# Side-chain swaps in a nanobody against a DUF1311 protein

The target is a DUF1311 domain-containing protein from Rhodobacterales.

Target sequence: MKGLWAVLLLIVPMPAVAQEWDCTDFAALPQQGINACLAEEYARVDAELNAVYQSVLADAQGAMPDLIRTAQRAWIPFRDAACEAEAEFMRGAPAEAALRLSCLIRLTETRTDELGYLDHGE

Starting nanobody, numbered sequentially rather than by an antibody scheme: QVQLVESGGGLVQAGGSLRLSCAASGFTSFIIDRGWYRQAPGKEREFVAAISIIIDSPYYADSVKGRFTISRDNAKNTVYLQMNSLKPEDTAVYYCAVSRYVGGMRERDVDYWGQGTQVTVSS

Backbone model:
């Protein structure tokens, strides 16, 4: 009977009461913690892209709003497809989500910078 | 921010071995890829090896594959480069490098660099 309790302890660290991961040192985190921290960072980075996109659209004149919208609509499926390809290296593993999120963060930060430059490059 | 402290460089004869170390300190959140670049006199800086906290397999430049091995010690926040079968063309300043992204060891995507350690391979 005692061995059955030891097996239960190996299955799951403490489930799901709003676990707040310490995102200050990724090397110290289990994969679940890495995934959670990256998901939080992607939400922040995605919100920043949306804010910059709306600001650039509001300031744009002439043909620029339609050109910017067209470019963004093409960029979204590219982002998703590119990040699916990167995540394939860890398909079916818990690290798959981390690979996808790392790619999404990178491409989204890059796109935010590109949109900010667009007003100066016109 | 992040500080990278390199050690283990020096002078070695061809065919010899060296082990480089890079200890990271400071705010190391979101550091995903860690690795090494090198720069020989008069040449552009080039990628050597990297390891990710996410990907099981390290990755290497073709010129060092089979001779160099990258590994990590997460408890010490340290990455190692074991360099075996050294050749005179391996002579360079070796730089520790880190990135917030998987596959982010392209030079322009490196977020932090070490100061470099000299490796000299005499023939």
């Amino acid at each position: 009977m005692k061995g059955l309790w030891a097996v239960l302890l190996l299955i799951v660290p403490m489930p799901a009461v709003a676990q707040e991961w310490d995102c200050t040192d990724f090397a110290a985190l289990p994969q679940q913690g890495i995934n959670a921290c990256l998901a939080e960072e992607y939400a922040r980075v995605d919100a920043e892209l949306n804010a910059v996109y709306q600001s650039v659209l509001a300031d744009a004149q002439g043909a620029m709003p339609d050109l910017i919208r067209t470019a963004q609509r093409a960029w979204i499926p590219f982002r998703d497809a590119a990040c699916e390809a990167e995540a394939e290296f860890m398909r079916g593993a818990p690290a798959e989500a981390a690979l996808r999120l790392s790619c999404l963060i990178r491409l989204t930060e890059t796109r935010t910078d590109e949109l900010g430059y667009l007003d100066h490059g016109e | 921010q992040v500080q990278l402290v390199e050690s283990g460089g020096g002078l070695v004869q061809a065919g010899g071995s060296l082990r480089l170390s890079c200890a990271a300190s400071g705010f190391t959140s979101f550091i995903i890829d860690r690795g090494w670049y090198r720069q020989a006199p008069g040449k552009e800086r080039e990628f050597v090896a990297a390891i990710s906290i996410i990907i099981d397999s390290p990755y290497y430049a073709d010129s060092v594959k089979g001779r160099f091995t990258i590994s990590r010690d997460n408890a010490k926040n340290t990455v190692y480069l074991q360099m075996n079968s050294l050749k005179p063309e391996d002579t360079a300043v070796y730089y520790c490098a880190v990135s917030r992204y998987v596959g982010g060891m392209r030079e322009r995507d490196v977020d932090y660099w070490g100061q470099g350690t000299q490796v000299t391979v005499s023939s």

All structures and effects on binding described here are computed by a model rather than measured.

1. The first candidate carries F27I, and its predicted affinity is essentially that of the starting design. Position 27 lies in the binder's CDR1, where neither phenylalanine nor isoleucine keeps a steady contact with the target, so there seems to be little to gain or lose. The starting design remains the running best.

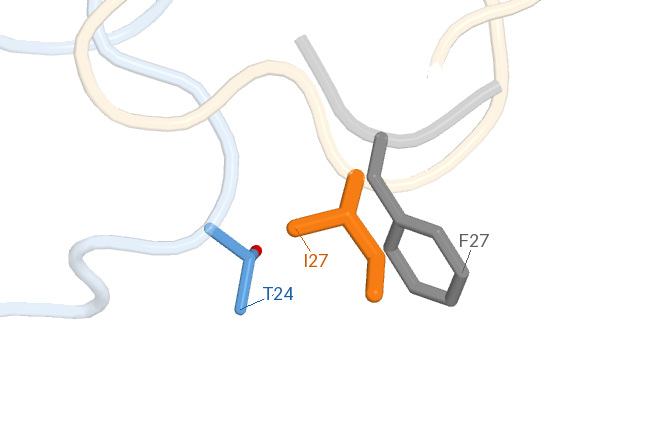
The F27I swap near target Thr24, with the old side chain in gray, the new one in orange and the target in blue. Each close-up shows one of several predicted models, with close polar atoms joined by dashes; the description keeps to bonds found in a majority of the models.

2. F27I+R100K+V102Y comes out ahead in the prediction and becomes the running best. Binder Ile27 still has no lasting contact, and in CDR3 Lys100 keeps the salt bridge that arginine makes with target Glu109. Binder Val102 rests against target Leu99 and Ser102, whereas tyrosine lies against Leu99 and Phe89, preserving the backbone hydrogen bond to Ser102. Binder Ile55 also gains contact with target Met90. The larger ring plausibly covers more of this nonpolar patch, although this candidate alone cannot assign the credit.

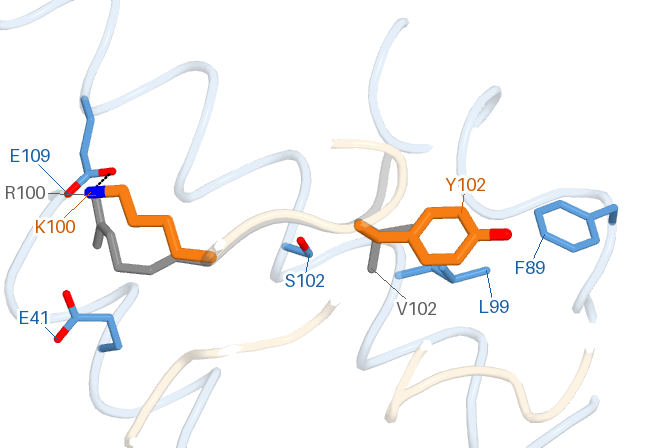
V102Y and R100K with target Glu41, Phe89, Leu99, Ser102 and Glu109.

3. With S29V+I53T+Y101L, predicted affinity is far lower. In the running best, Ser29 in CDR1 touches target Thr24, and their backbones share a hydrogen bond. Ile53 in CDR2 lies against target Phe26 and Ile34, while Tyr101 in CDR3 rests on target Ile105 and Arg106 and hydrogen-bonds to Glu109. The model cannot place the candidate reliably, so its contacts are unknown. Threonine brings polarity to a nonpolar site and leucine lacks the tyrosine hydroxyl, and either could contribute.

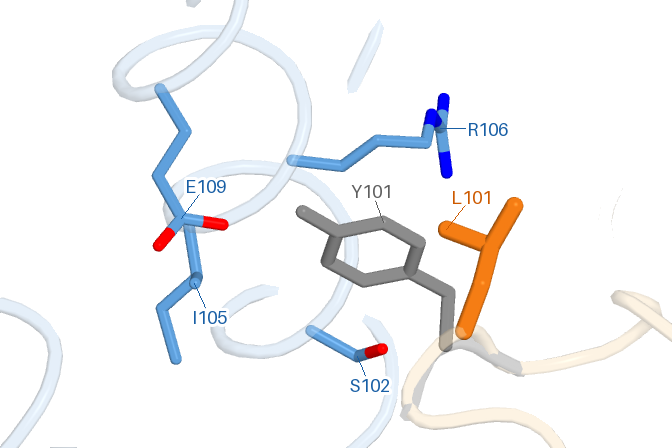
Y101L laid onto the earlier design's pose, with target Ser102, Ile105, Arg106 and Glu109.

4. S29A+I55T+Y101K is computed to be strongly unfavorable and yields no trustworthy binding geometry. Alanine could in principle keep the backbone bond of binder Ser29 to target Thr24. Threonine, however, is smaller and more polar than Ile55, which nestles from CDR2 among target Phe89, Met90 and Leu99. Lysine at binder position 101 might pair with target Glu109, but it removes the ring and puts a positive charge near Arg106. These possible costs cannot be separated.

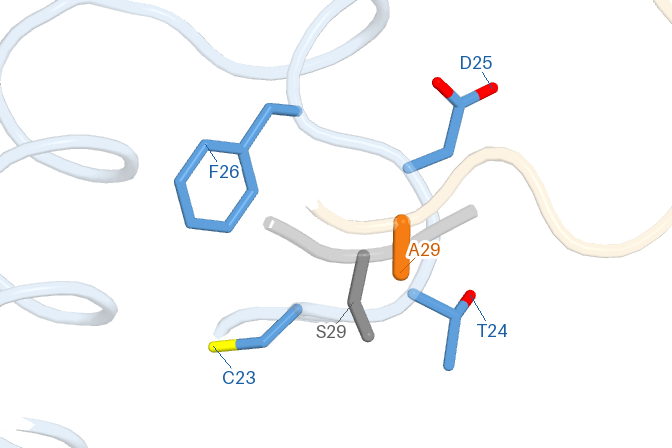
S29A beside target Cys23, Thr24, Asp25 and Phe26.

5. The candidate I54K+Y101N falls far behind in the prediction, and its placement on the target is uncertain. Binder Ile54, in CDR2, sits against target Ala98 and Leu99, which offer a lysine no compensating charge. Asparagine at binder position 101 is probably too short to cover target Ile105 and Arg106 while reaching Glu109. Both swaps may therefore give up useful packing.

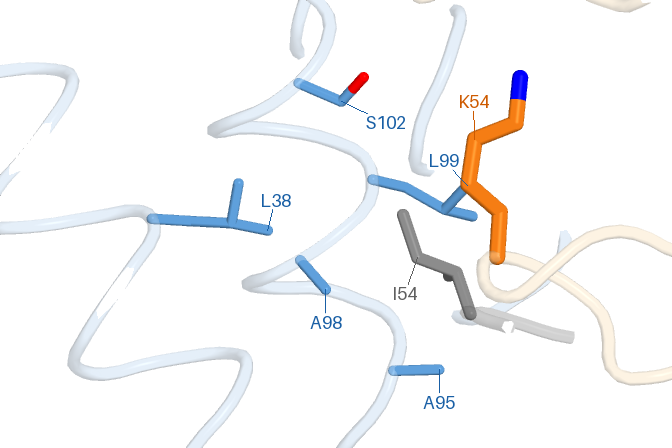
I54K superimposed on the earlier design's pose, with target Leu38, Ala95, Ala98, Leu99 and Ser102.

6. Predicted affinity is lower for I53L+I55V+Y101F. Binder Leu53 keeps target Phe26 but exchanges Ile34 for Ala27, and the shorter Val55 holds target Met90 and Leu99 while losing Phe89. Binder Phe101 still lies on target Ile105 and Arg106, but it has no hydroxyl to offer Glu109. Each swap is chemically conservative, yet each gives up a contact, which suggests that exact shape and hydrogen bonding matter alongside hydrophobicity.

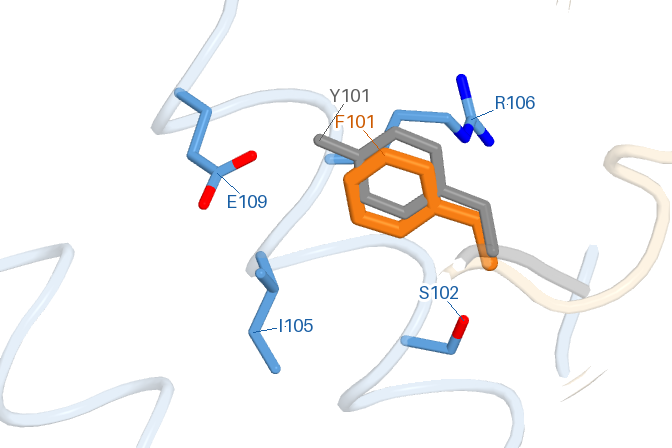
Y101F with target Ser102, Ile105, Arg106 and Glu109.

7. S29R alone comes out about level in the prediction and is not carried forward. The backbone hydrogen bond between binder Ser29 and target Thr24 disappears, while the arginine leans against both Thr24 and Cys23. The added packing may offset the lost bond. In this pose the new positive charge forms no salt bridge.

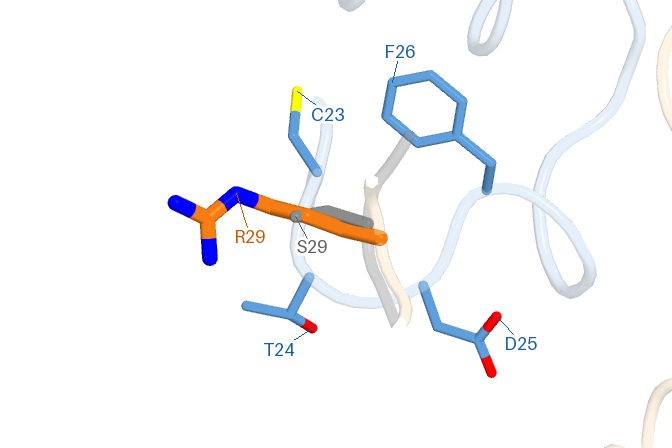
S29R next to target Cys23, Thr24, Asp25 and Phe26.

8. F30W+K100N is computed to be highly unfavorable. In the running best, Phe30 in CDR1 contacts target Phe26 and Glu41, and binder Lys100 pairs with target Glu109. Tryptophan may be too bulky for the first site, and neutral asparagine cannot form a salt bridge at the second. With two swaps and no dependable model of the complex, neither explanation is established.

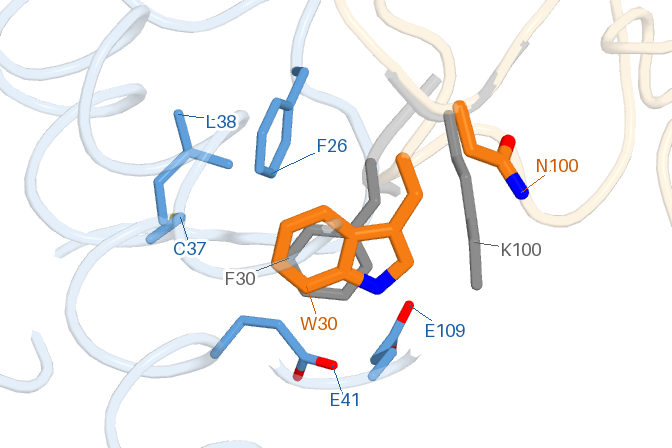
F30W and K100N with target Phe26, Cys37, Leu38, Glu41 and Glu109.

9. The single swap I53Y comes out behind in the prediction. Binder Ile53 touches target Phe26 and Ile34, whereas tyrosine loses both and meets only Ala27. A compact, branched aliphatic side chain appears to fit this spot better than a long ring with a polar tip.

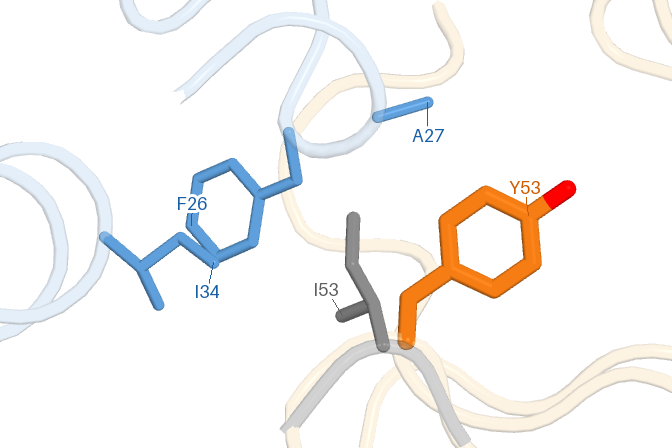
I53Y with target Phe26, Ala27 and Ile34.

10. For F30N+Y102V, predicted affinity is lower, and the model settles on no reliable arrangement. Asparagine replaces the binder ring that touches target Phe26 and Glu41, and valine replaces the one that lies against target Phe89 and Leu99. Loss of nonpolar surface is a reasonable explanation at either site.

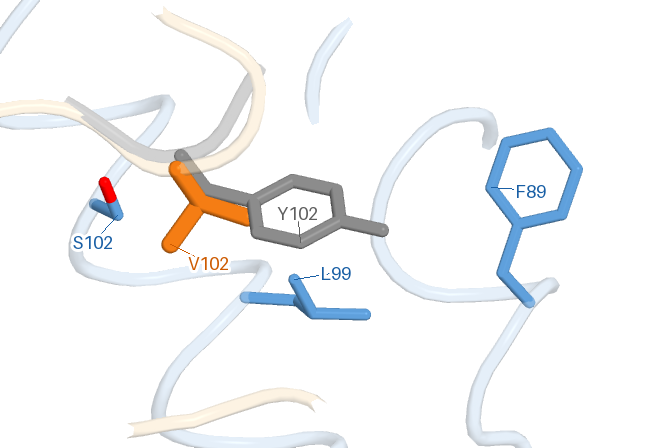
The Y102V swap of this pair, with target Phe89, Leu99 and Ser102.

11. Y102V by itself is computed to be unfavorable. The candidate cannot be positioned with confidence, but this reversal isolates one swap from candidate 2 and shows that binder Tyr102 contributes to the running best. Valine in the starting design already reaches target Leu99 and makes the backbone bond to Ser102, so the advantage of tyrosine probably lies in its reach to Phe89.

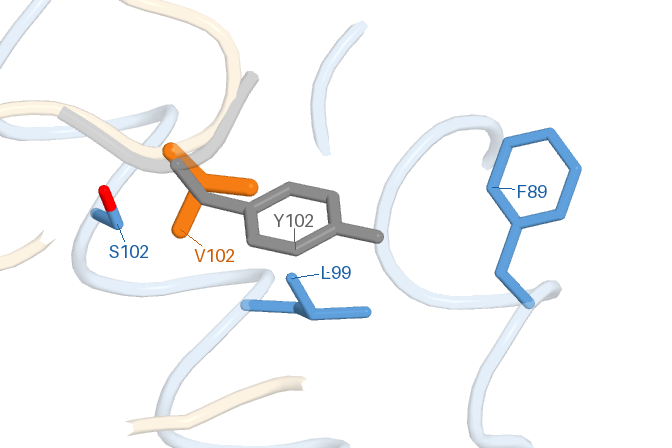
Y102V with target Phe89, Leu99 and Ser102.

12. Y101S leaves predicted affinity far lower, with no well-defined pose. Serine retains a hydroxyl, but it is presumably too short to deliver it to target Glu109 or to cover Ile105 and Arg106 as binder Tyr101 does. Replacing this tyrosine can thus cause a large drop unaided. Its loss may also account for much of the drop in candidates 3, 4 and 5, though their other swaps are not thereby cleared.

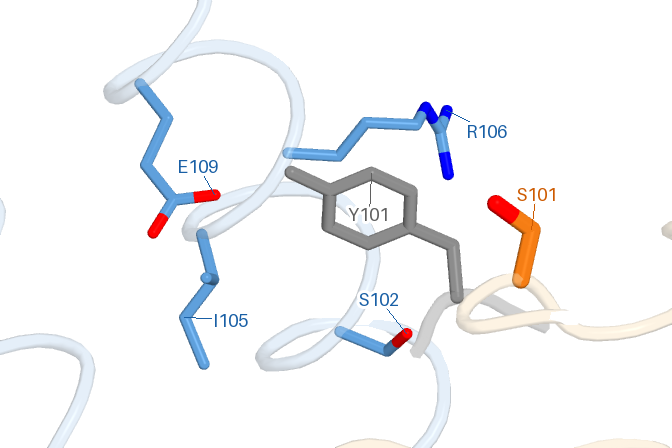
Y101S with target Ser102, Ile105, Arg106 and Glu109.

13. R34M+Y102V comes out behind in the prediction, and its contacts cannot be read with confidence. Binder Arg34, in CDR1, has no steady target partner in the running best, while Tyr102 lies against target Phe89 and Leu99. Because Y102V is unfavorable alone, it could explain the result, which says little about methionine at binder position 34.

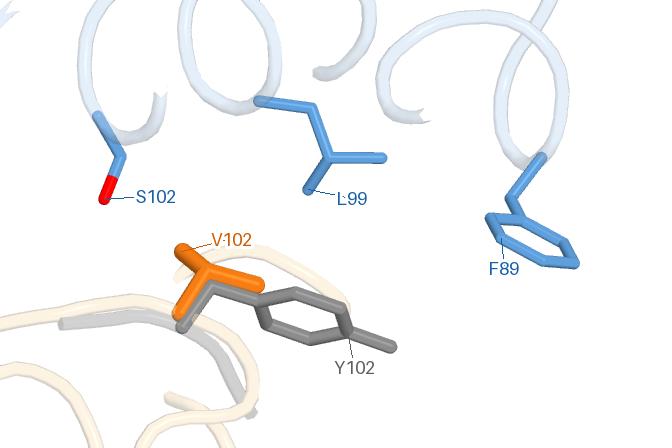
The Y102V swap of this candidate beside target Phe89, Leu99 and Ser102.

14. S29R+F30I is computed to be favorable, and both swaps enter the running best. Binder residue 29 leaves target Thr24 and, as arginine, lies against Glu41 and forms salt bridges with Glu41 and Glu109. Binder residue 30 keeps target Phe26 but, as isoleucine, trades Glu41 for Leu38. The surroundings shift too: binder Ile27 and Ile31 now meet target Phe26, binder Ile32 leaves it, and framework Asn74 loses its packing and hydrogen bond with target Ala27. Since S29R alone is neutral, a plausible reading is that removing the ring at position 30 opens the arginine's way to the glutamates.

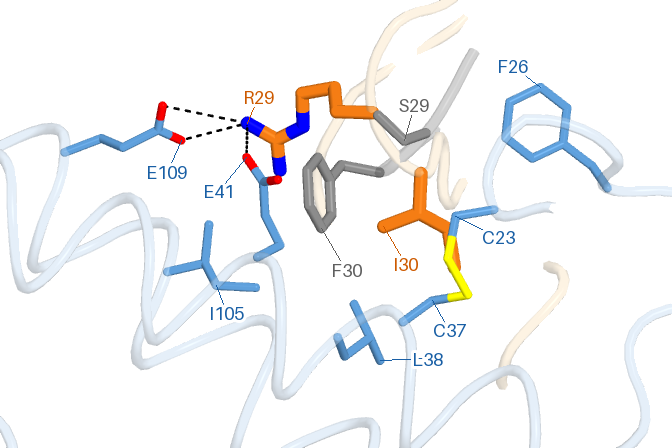
S29R and F30I, with the old binder laid onto the new pose, among target residues including Phe26, Leu38, Glu41 and Glu109.

15. With I31F, predicted affinity is lower than for the new running best. Binder Ile31, in CDR1, sits against target Phe26, but phenylalanine only grazes it. Two aromatic rings need a suitable distance and angle to pack well, and this position apparently presents isoleucine more effectively.

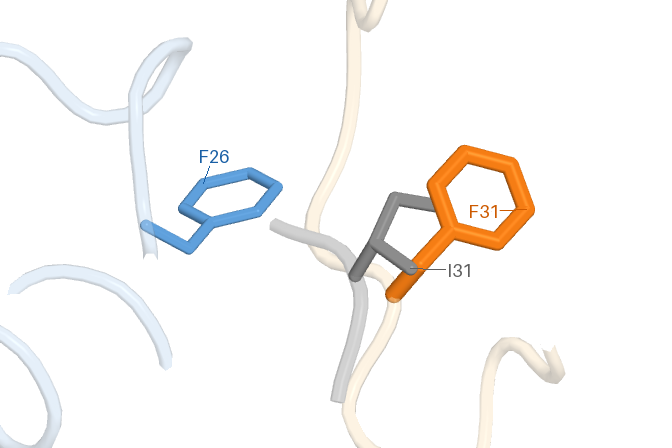
I31F beside target Phe26.

16. R34M on its own comes out ahead in the prediction and is carried forward. Binder Arg34 by now touches target Phe26, and methionine keeps that contact. Framework Asn77 gains hydrogen bonds to the target backbone at Phe26 and Ala27, while binder Ile30 loses target Leu38. A flexible, uncharged side chain is probably easier to bury beside the ring, and it may let the target loop settle against the framework. The same swap in candidate 13 came with Y102V and a different CDR1, either of which could have hidden its value.

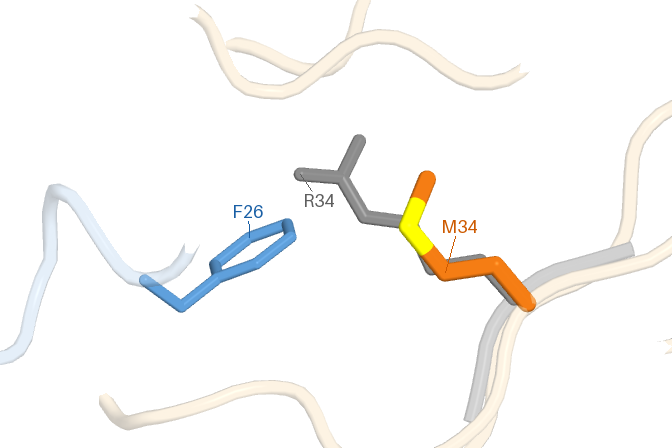
R34M beside target Phe26.

17. S52T is computed to be strongly unfavorable. Neither serine nor threonine at this CDR2 position has a steady target contact, so direct interactions do not explain the drop. Elsewhere, binder Met34 loses target Phe26, Ile53 loses target Ile34, and Ile54 leaves target Leu99 for Ile34 and a backbone hydrogen bond to Gln31. Binder Ile30 regains target Leu38. The added methyl group may reshape the loop and displace its hydrophobic neighbors.

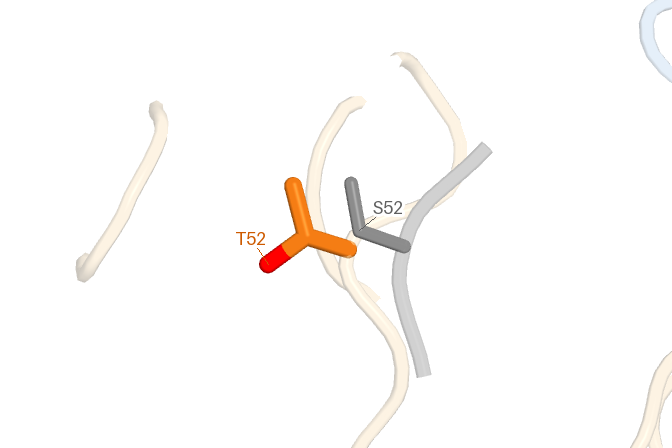
S52T, with no target residue close enough to be drawn.

18. Predicted affinity is lower with R29S. Binder Arg29 packs against target Glu41 and pairs with both Glu41 and Glu109, whereas serine merely brushes Cys23 and Glu41. Serine and arginine are about equivalent in candidate 7, so the arginine seems to be useful only when its surroundings let it reach the acidic residues.

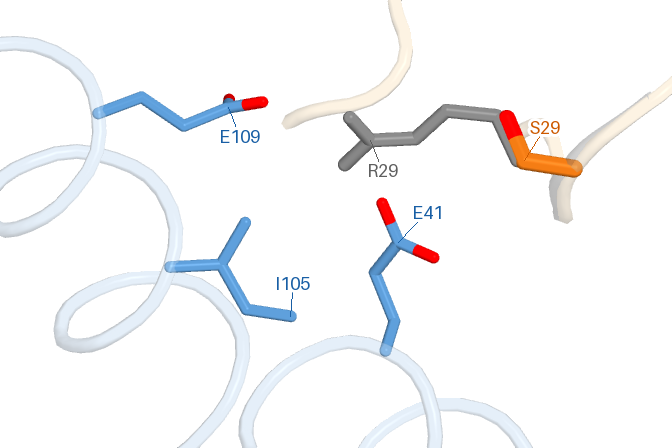
R29S with target Glu41, Ile105 and Glu109.

The best design overall is candidate 16, which carries F27I+S29R+F30I+R34M+R100K+V102Y. It comes out far ahead of the starting design in the prediction, and its interface is modelled with confidence.

Final sequence: QVQLVESGGGLVQAGGSLRLSCAASGITRIIIDMGWYRQAPGKEREFVAAISIIIDSPYYADSVKGRFTISRDNAKNTVYLQMNSLKPEDTAVYYCAVSKYYGGMRERDVDYWGQGTQVTVSS

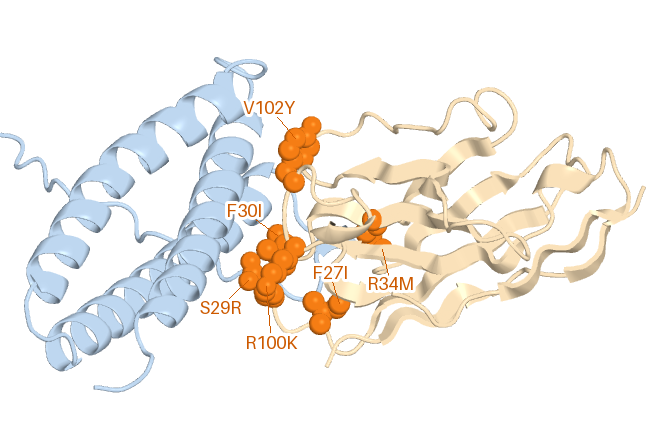
The whole final complex, with the target in pale blue, the binder in pale orange and the side chains that differ from the start as orange spheres.

The predictions favor a binder that covers two nonpolar areas of this target and engages its glutamates. Around target Phe26, they favor the nonaromatic, hydrophobic set of binder Ile27, Ile31, Met34 and Ile53, with framework Asn77 hydrogen-bonding to the adjacent target backbone. Over target Phe89, Met90, Ala98 and Leu99, they favor binder Ile54 and Ile55 together with the long aromatic side chain of Tyr102. Binder position 101 is best served by tyrosine, with its ring on target Ile105 and Arg106 and its hydrogen bond to Glu109. Arginine at binder position 29, accompanied by Ile30, supplies the salt bridges to target Glu41 and Glu109. Binder Ile30 and Lys100 have no steady contact in the final model, and no candidate shows a separate benefit for them or for Ile27.

The predictions argue against replacing the binder's Ile31 with phenylalanine or Ile53 with tyrosine, against giving up the ring at 101 or 102, and against removing Arg29 once it reaches the glutamates. Polar swaps at binder positions 53 to 55 also look unpromising, although they appear only alongside the loss of Tyr101. Binder Ser52 is best left in place, since even a small change at this noncontacting position is computed to be very costly.